# A nanobody against Aplysia kurodai globin

Our target was globin from Aplysia kurodai: SLSAAEADLVGKSWAPVYANKDANGDAFLLSLFEKFPNNANYFADFKGKSIADIKASPKLRDVSSRIFTRLNEFVNNAADAGKMSAMLSQFASEHVGFGVGSAQFENVRSMFPAFVASLSAPPADDAWNKLFGLIVAALKAAGK

Our starting binder was a nanobody, numbered here sequentially along its chain: EVQLVESGGGLVQAGGSLRLSCVASGISLKLSYMAWYRQPPGNERDWVATIFRRLPLYADSVKGRFTVSRDNAKNTLYLQMNSLEPEDTATYYCWDLWNNIWGQGTLVTVSS

Backbone model:
Amino acid sequence: SLSAAEADLVGKSWAPVYANKDANGDAFLLSLFEKFPNNANYFADFKGKSIADIKASPKLRDVSSRIFTRLNEFVNNAADAGKMSAMLSQFASEHVGFGVGSAQFENVRSMFPAFVASLSAPPADDAWNKLFGLIVAALKAAGK
Amino acid sequence: EVQLVESGGGLVQAGGSLRLSCVASGISLKLSYMAWYRQPPGNERDWVATIFRRLPLYADSVKGRFTVSRDNAKNTLYLQMNSLEPEDTATYYCWDLWNNIWGQGTLVTVSS
């Protein structure tokens, strides 16, 4: 889990991003697919599509909303070691049959702190990096 | 109606610099998801850089050499291109993702 101080920084940096989660979630996912096109190939609705076609698809919002809602759950429980352990185990379990794994989340980890910082949130780069590190470690432990 | 007009392309020797401009009308760029793409001769369009609010993102091939920026007062998107290489030769397009509007392009030729 994160320390109380780390969780506080993440929570404060996250709040304005999540307050506009539809626009910010879509923008993050499109940016991720521009930078790492192979991440899009794990979604049947996005495989082989241009960024313009992905943006036009109603599936973009469905995927981005699911990602941001789940990340909100991690942020809200980041300092609770028991809940984080259970949530990380469940998250890794959910990805057993899905092709997205630790490598794809390393791509997210490489972009997300700068994305949040650019949206006028307080800087929390090290704490965000630690949170995504826990996610990646859980996926690796499950063989993903 | 949204219109995007690029300018600033031209012929430059390797190692040189150019600044491209994309002037928008019919929208405010403040909240726009704006990108630069380029199309090398005989090839598909490649992503170069994106700016959403204050988040700049760059393709690996241009990171550290190119800078995307926006001047909201002039409603203009910029691409500053430094340390140009012959492989940067392409027609450069600005793109408003939300409205799916492309500019007409501006040709950049980098000679060795």

All the structures and outcomes you will meet were computed, and none was measured by experiment.

## CDR1 and its neighbours in CDR2 and CDR3

We began with Y33F in the binder's CDR1, and the predicted outcome was a plain improvement in binding. Tyr33 had rested on the target's Ala27 and Glu34, with hydrogen bonds to Ser31 and Glu34. Phe33 gave up those bonds and packed on Ala27 and Leu30. Meanwhile the binder's Trp98 gained contact with target Asp26, and its Leu97 eased away from target Lys55. Why would losing hydrogen bonds help? Perhaps a nonpolar ring simply suited this nonpolar patch of helix. This design became the reference, our running best.

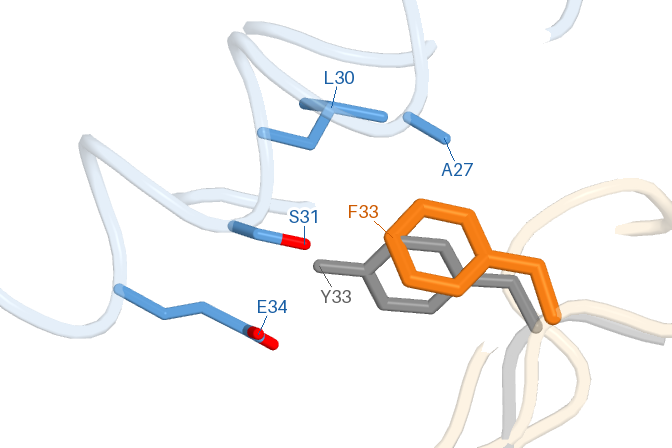
Y33F is shown with the old side chain in gray, the new one in orange, and target Ala27, Leu30, Ser31 and Glu34 in blue. Throughout, dashed lines are the polar contacts of just the one model drawn; only those that persist from model to model count as bonds in the text.

The sequence containing F33N was predicted to bind far more loosely, so Phe33 stayed. The model could not place this variant with confidence, leaving no new contacts to inspect. A small, polar asparagine presumably could not cover the target's Ala27 and Leu30 as the ring had.

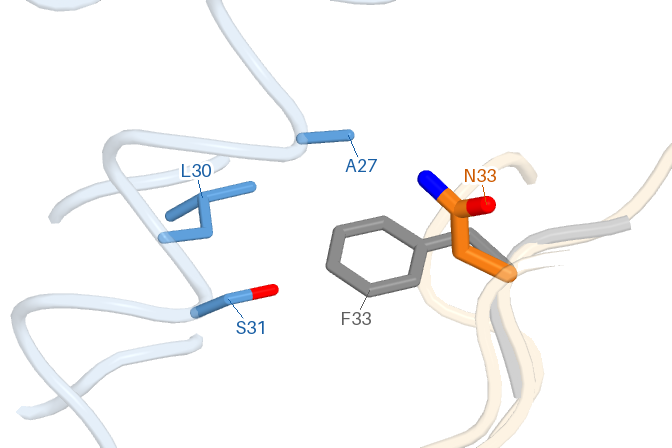
F33N is laid onto the earlier design's pose, beside target Ala27, Leu30 and Ser31.

In CDR2, L57F sharply reduced predicted binding and was dropped. The binder's Leu57 had nestled against target Ser31 and Met111. The variant had no reliable pose, so we could only suspect that a rigid ring fitted poorly where the branched leucine had sat.

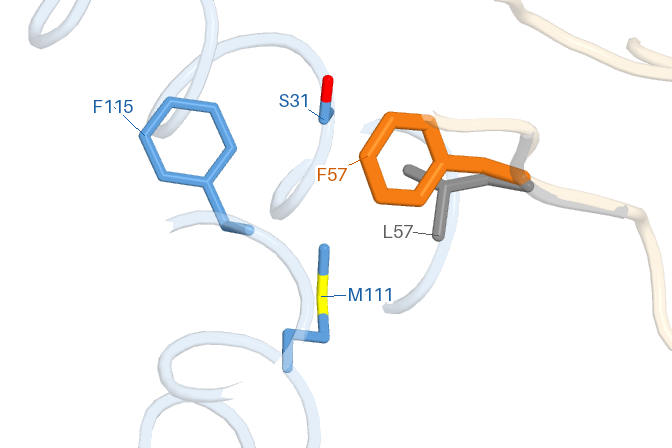
L57F is laid onto the earlier design's pose, near target Ser31, Met111 and Phe115.

Introducing L97E into CDR3 greatly lowered predicted binding, and we kept the leucine. It had only grazed the target's Glu34, Ile51 and Lys55, yet with glutamate no convincing complex emerged. You might have expected a salt bridge to that lysine, but the cost of burying an acid near the target's own Glu34 may have outweighed it.

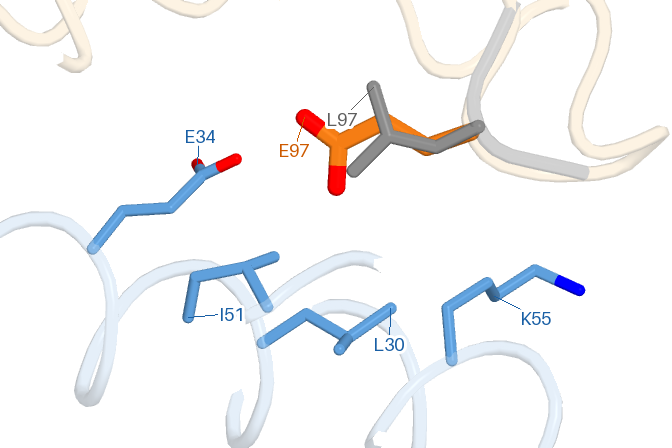
L97E is shown with target Leu30, Glu34, Ile51 and Lys55.

Next door we tried W98Y, and the predicted outcome was a steep decline. The binder's Trp98 had lain on target Asp26 and Ala27 while its backbone hydrogen-bonded to Lys55. With tyrosine, the placement became uncertain. The broader tryptophan ring probably supplied packing that tyrosine could not, and it remained in the reference.

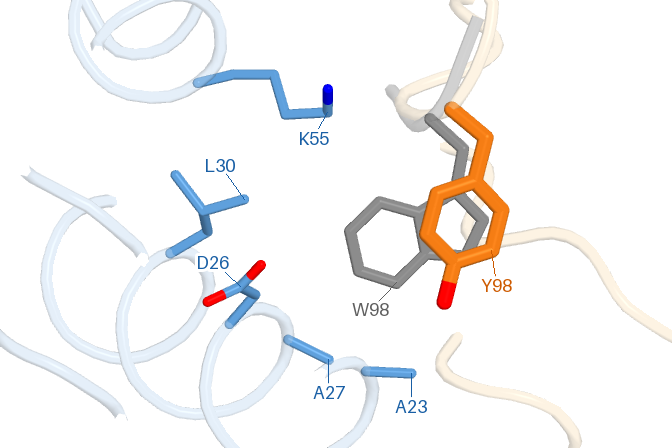
W98Y is laid onto the earlier design's pose, among target Ala23, Asp26, Ala27, Leu30 and Lys55.

Back in CDR1, the sequence containing F33R bound far more loosely in the model and was set aside. Again there was no trustworthy pose. Arginine is large, but its flexible, charged side chain was probably a poor substitute for a ring against the target's Ala27 and Leu30.

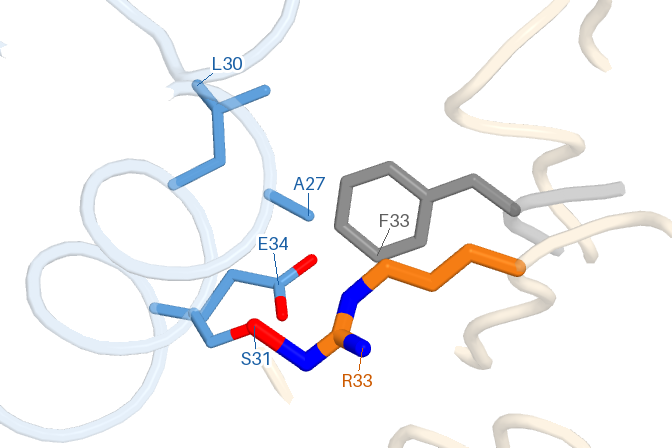
F33R is shown with target Ala27, Leu30, Ser31 and Glu34.

## CDR2 and the helix around target Phe115

In this binder, L55F strongly boosted predicted binding, and it joined Phe33 in the reference. Leu55 had packed on the target's Ala114 and Phe115; phenylalanine kept those partners and reached Met111 too. The binder's Thr50 lost its hydrogen bond to target Glu34, but fuller coverage of this hydrophobic surface apparently more than paid for it.

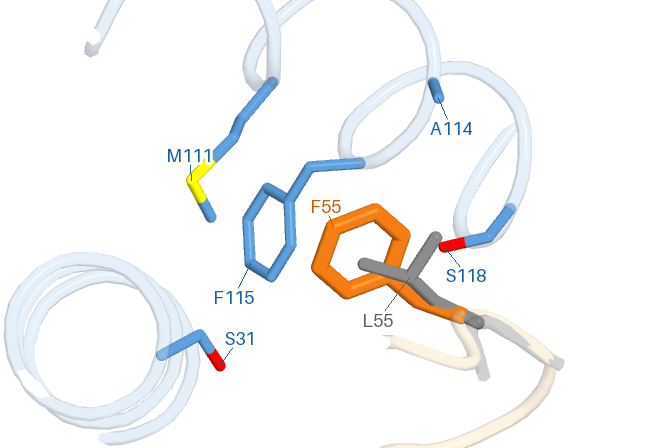
L55F is shown with target Ser31, Met111, Ala114, Phe115 and Ser118.

Introducing R53K lowered predicted binding substantially, so arginine stayed. The binder's Arg53 had packed on target Leu119, whereas lysine found no lasting partner. The pose shifted, and the binder's Trp98 lost target Asp26. Notice that the charge was unchanged: what mattered was likely arginine's reach and flat end.

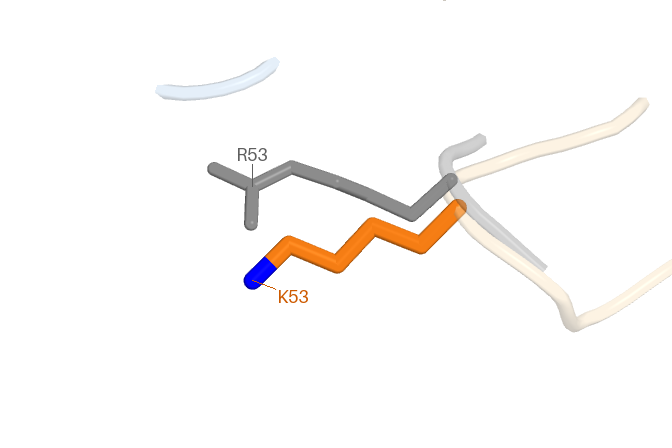
R53K is shown with the old binder laid onto the new pose and no target residue close enough to draw.

We then made L57W, and the predicted outcome was a large decline. In the reference, the binder's Leu57 now touched target Lys35 as well as Ser31 and Met111. Tryptophan, like phenylalanine before it, gave no dependable pose, suggesting that this spot had little room for rings. Leucine stayed.

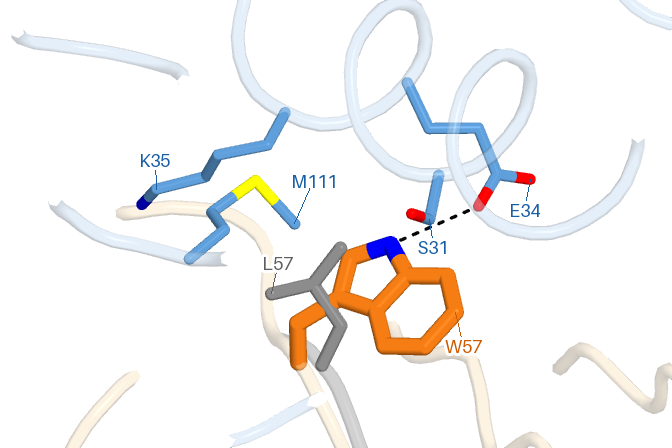
L57W is shown with target Ser31, Glu34, Lys35 and Met111.

The sequence containing P56I was predicted to bind more tightly and became the reference. Neither proline nor isoleucine made steady contact with the target, though the binder's Thr50 regained its hydrogen bond to target Glu34. Direct contacts did not explain this gain. Removing proline's backbone constraint may have let CDR2 settle better.

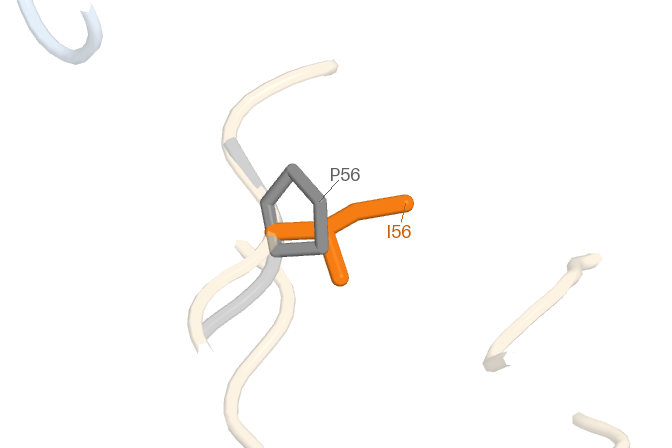
P56I is shown with no target residue close enough to draw.

With Ile56 in place, the reversal F55L markedly reduced predicted binding. The binder's Phe55 had spanned target Met111, Ala114, Phe115 and Ser118, while leucine held only Ala114 and Phe115. Its neighbours suffered too: Arg54 lost its hydrogen bond to target Ser118, and Leu57 lost target Lys35 and Met111. New packing by the binder's Leu97 on target Leu30 and Lys55 did not compensate. We kept the ring, which seemed to brace this stretch of loop.

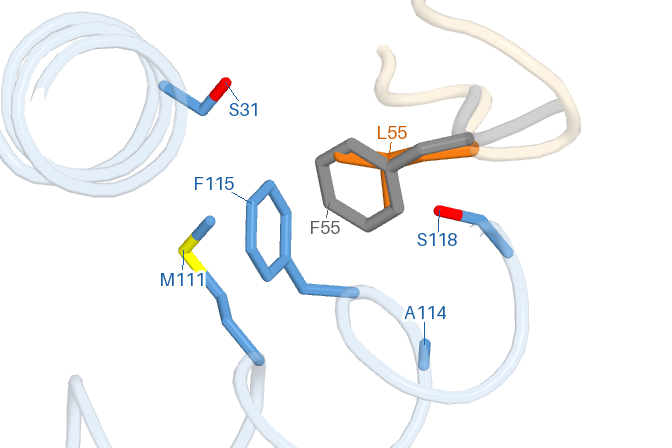
F55L is shown with target Ser31, Met111, Ala114, Phe115 and Ser118.

## Around target Ser31 and Glu34

Introducing T50I into CDR2 plainly lowered predicted binding, and threonine stayed. The binder's Thr50 had hydrogen-bonded to target Glu34; isoleucine packed on Ser31 instead. The binder's framework Trp47 also lost a hydrogen bond to that glutamate. A carboxylate enclosed in an interface generally needs donors, and extra packing was probably a poor trade for them.

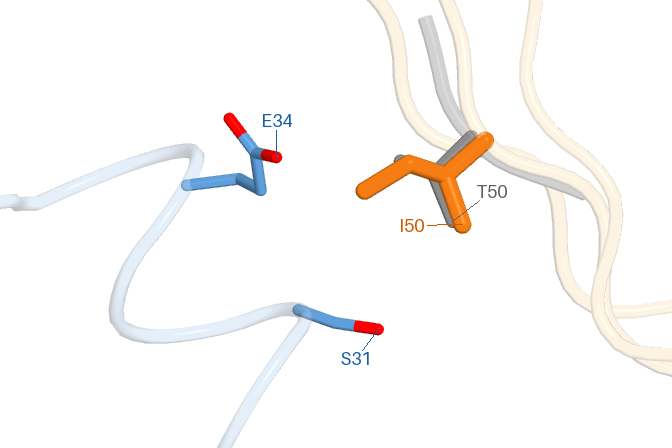
T50I is shown with target Ser31 and Glu34.

Our next mutation was F33I, and the predicted outcome was a severe decline. Isoleucine still touched the target's Ala27 but no longer reached Leu30, and the binder's Trp47 lost its bond to target Glu34. The binder's Leu97 and Trp98 gained packing around target Lys55, without rescuing it. Phe33 stayed. Taken with tyrosine, asparagine and arginine, this suggested that the position needed an aromatic ring, and that hydrophobicity alone was insufficient.

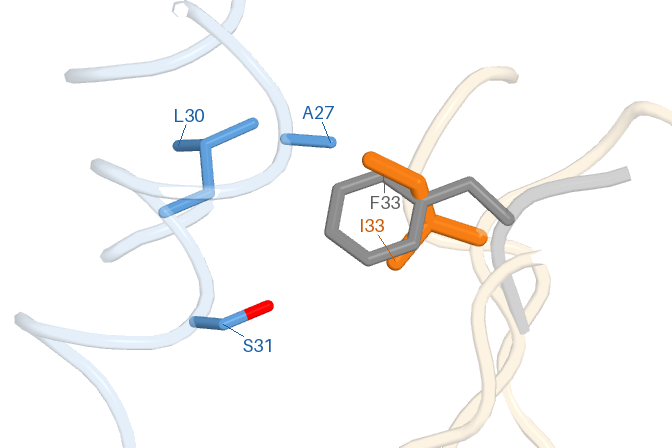
F33I is shown with target Ala27, Leu30 and Ser31.

## CDR2 and CDR3 along the target's helices

The sequence containing R54S was predicted to bind about as tightly as the reference, which therefore stood. The binder's Arg54 had packed on target Ser118 and hydrogen-bonded to its backbone. Serine lost the packing but kept the bond, so the long, charged side chain appeared dispensable.

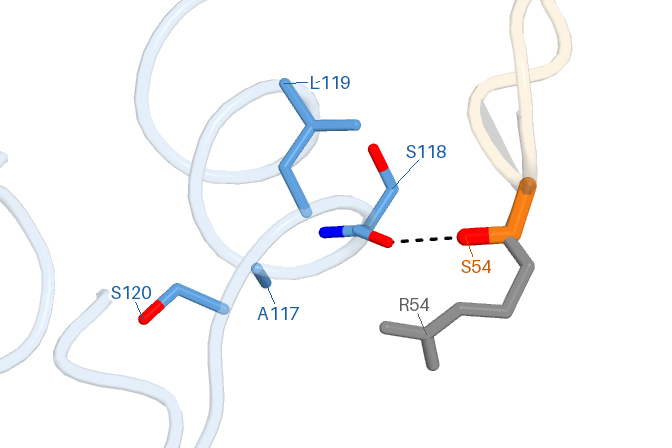
R54S is shown with target Ala117, Ser118, Leu119 and Ser120.

In this binder, F52R drastically reduced predicted binding and was discarded. Phe52 had packed on the target's Ala27, Phe115 and Leu119, bridging two helices. Arginine hydrogen-bonded to target Ser31 instead, and the pose moved. The binder's Arg54 lost its bond to target Ser118, and its Leu57 lost target Lys35. A polar contact apparently could not replace the ring in that nonpolar groove.

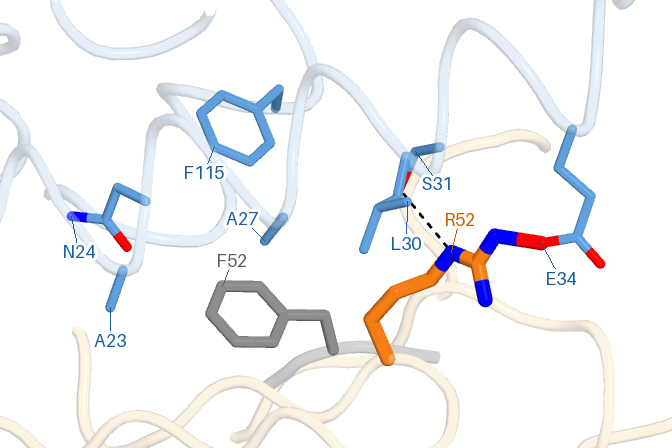
F52R is shown with target residues including Ala27, Ser31, Glu34 and Phe115.

Introducing N100Q into CDR3 left predicted binding essentially intact, and we did not carry it forward. Asparagine had just brushed the target's Ala52, while the longer glutamine packed on Ala52 and Lys55. The binder's Trp98 exchanged its backbone hydrogen bond to that lysine for packing. These changes may have cancelled out.

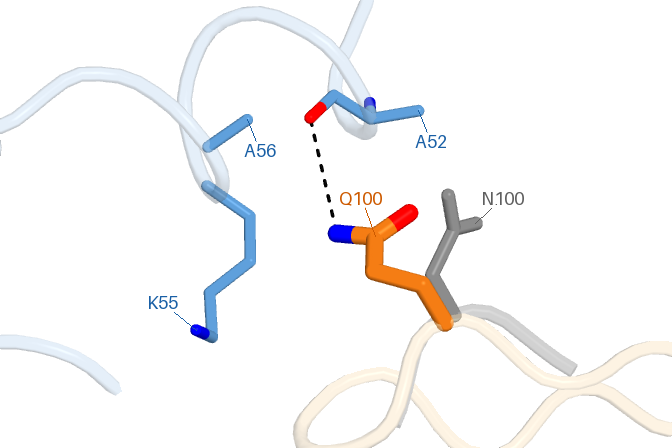
N100Q is shown with target Ala52, Lys55 and Ala56.

We also made F52L, and the predicted outcome was a plain decline, so Phe52 stayed. Leucine only skimmed the target's Ala27 and Phe115 and missed Leu119. The binder's Arg53 lost target Leu119 as well, and its Leu57 lost target Lys35. Leucine was suitably nonpolar, but seemingly too small to fill the groove.

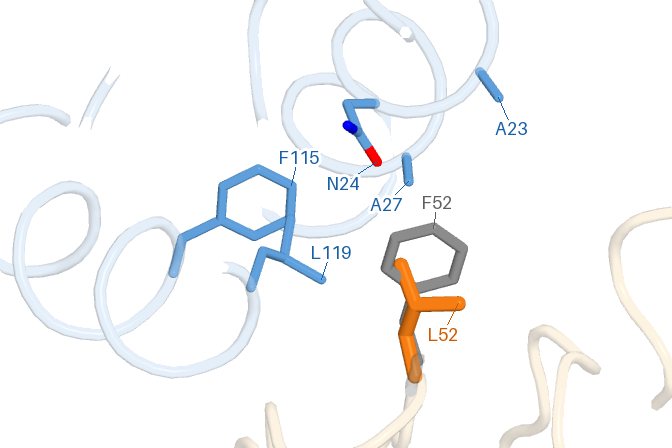
F52L is shown with target Ala23, Asn24, Ala27, Phe115 and Leu119.

The sequence containing F52V was predicted to bind far more loosely and was also dropped. Valine lost the ring's packing and made only glancing contact with target Ser31. The binder's Leu97 picked up target Lys55, and its Trp98 target Leu30, without making up the loss. From phenylalanine to leucine to valine, predicted binding fell as the side chain shrank, consistent with an increasingly empty groove.

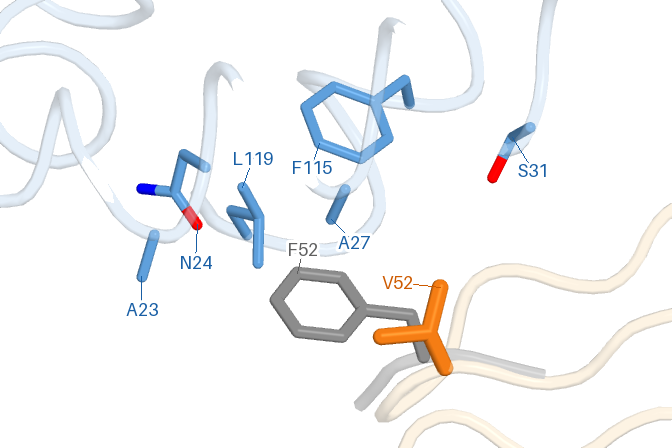
F52V is shown with target residues including Ala27, Ser31, Phe115 and Leu119.

## The whole interface

The best design carried Y33F, L55F and P56I. It had a confidently modelled interface and was predicted to bind far better than the starting nanobody.

Here is its sequence: EVQLVESGGGLVQAGGSLRLSCVASGISLKLSFMAWYRQPPGNERDWVATIFRRFILYADSVKGRFTVSRDNAKNTLYLQMNSLEPEDTATYYCWDLWNNIWGQGTLVTVSS

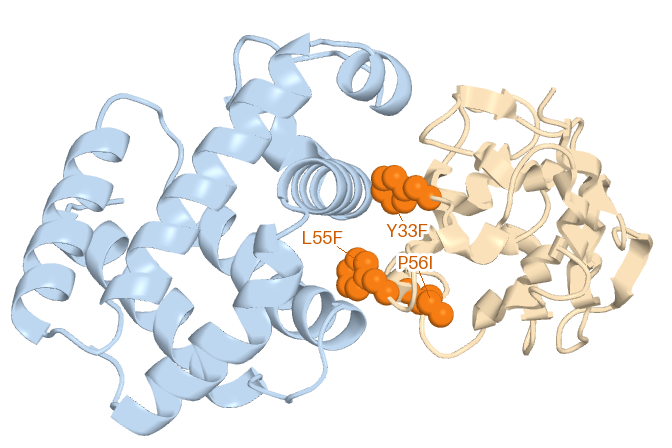
The whole final complex is shown with the target in pale blue, the binder in pale orange, and side chains that differ from the start as orange spheres.

So what did this target want? Above all, the predictions favored aromatic rings on its nonpolar helical surfaces: the binder's Phe33 on target Ala27 and Leu30, Phe52 between target Ala27, Phe115 and Leu119, and Phe55 along target Met111 to Ser118. They also favored the binder's broad Trp98 over target Asp26 and Ala27, Arg53 against target Leu119, and a compact Leu57 beside target Met111. Isoleucine was preferred to proline at binder position 56, probably for an indirect reason, while positions 54 and 100 tolerated the substitutions tried.

Around that packing, the model favored hydrogen-bond donors for target Glu34, supplied by the binder's Tyr37, Trp47 and Thr50. The binder's Asp60 formed a salt bridge with target Lys35, its Tyr58 backbone bonded to the same lysine, and its Trp95 covered target Ile51 and Ala52. Of these supporting residues, only Thr50 was tested.

Finally, the predictions argued against shrinking the binder's key rings, putting asparagine or arginine at position 33 or arginine at 52, and swapping Arg53 for lysine. They likewise favored keeping rings out of position 57, glutamate out of position 97, and a hydroxyl at position 50.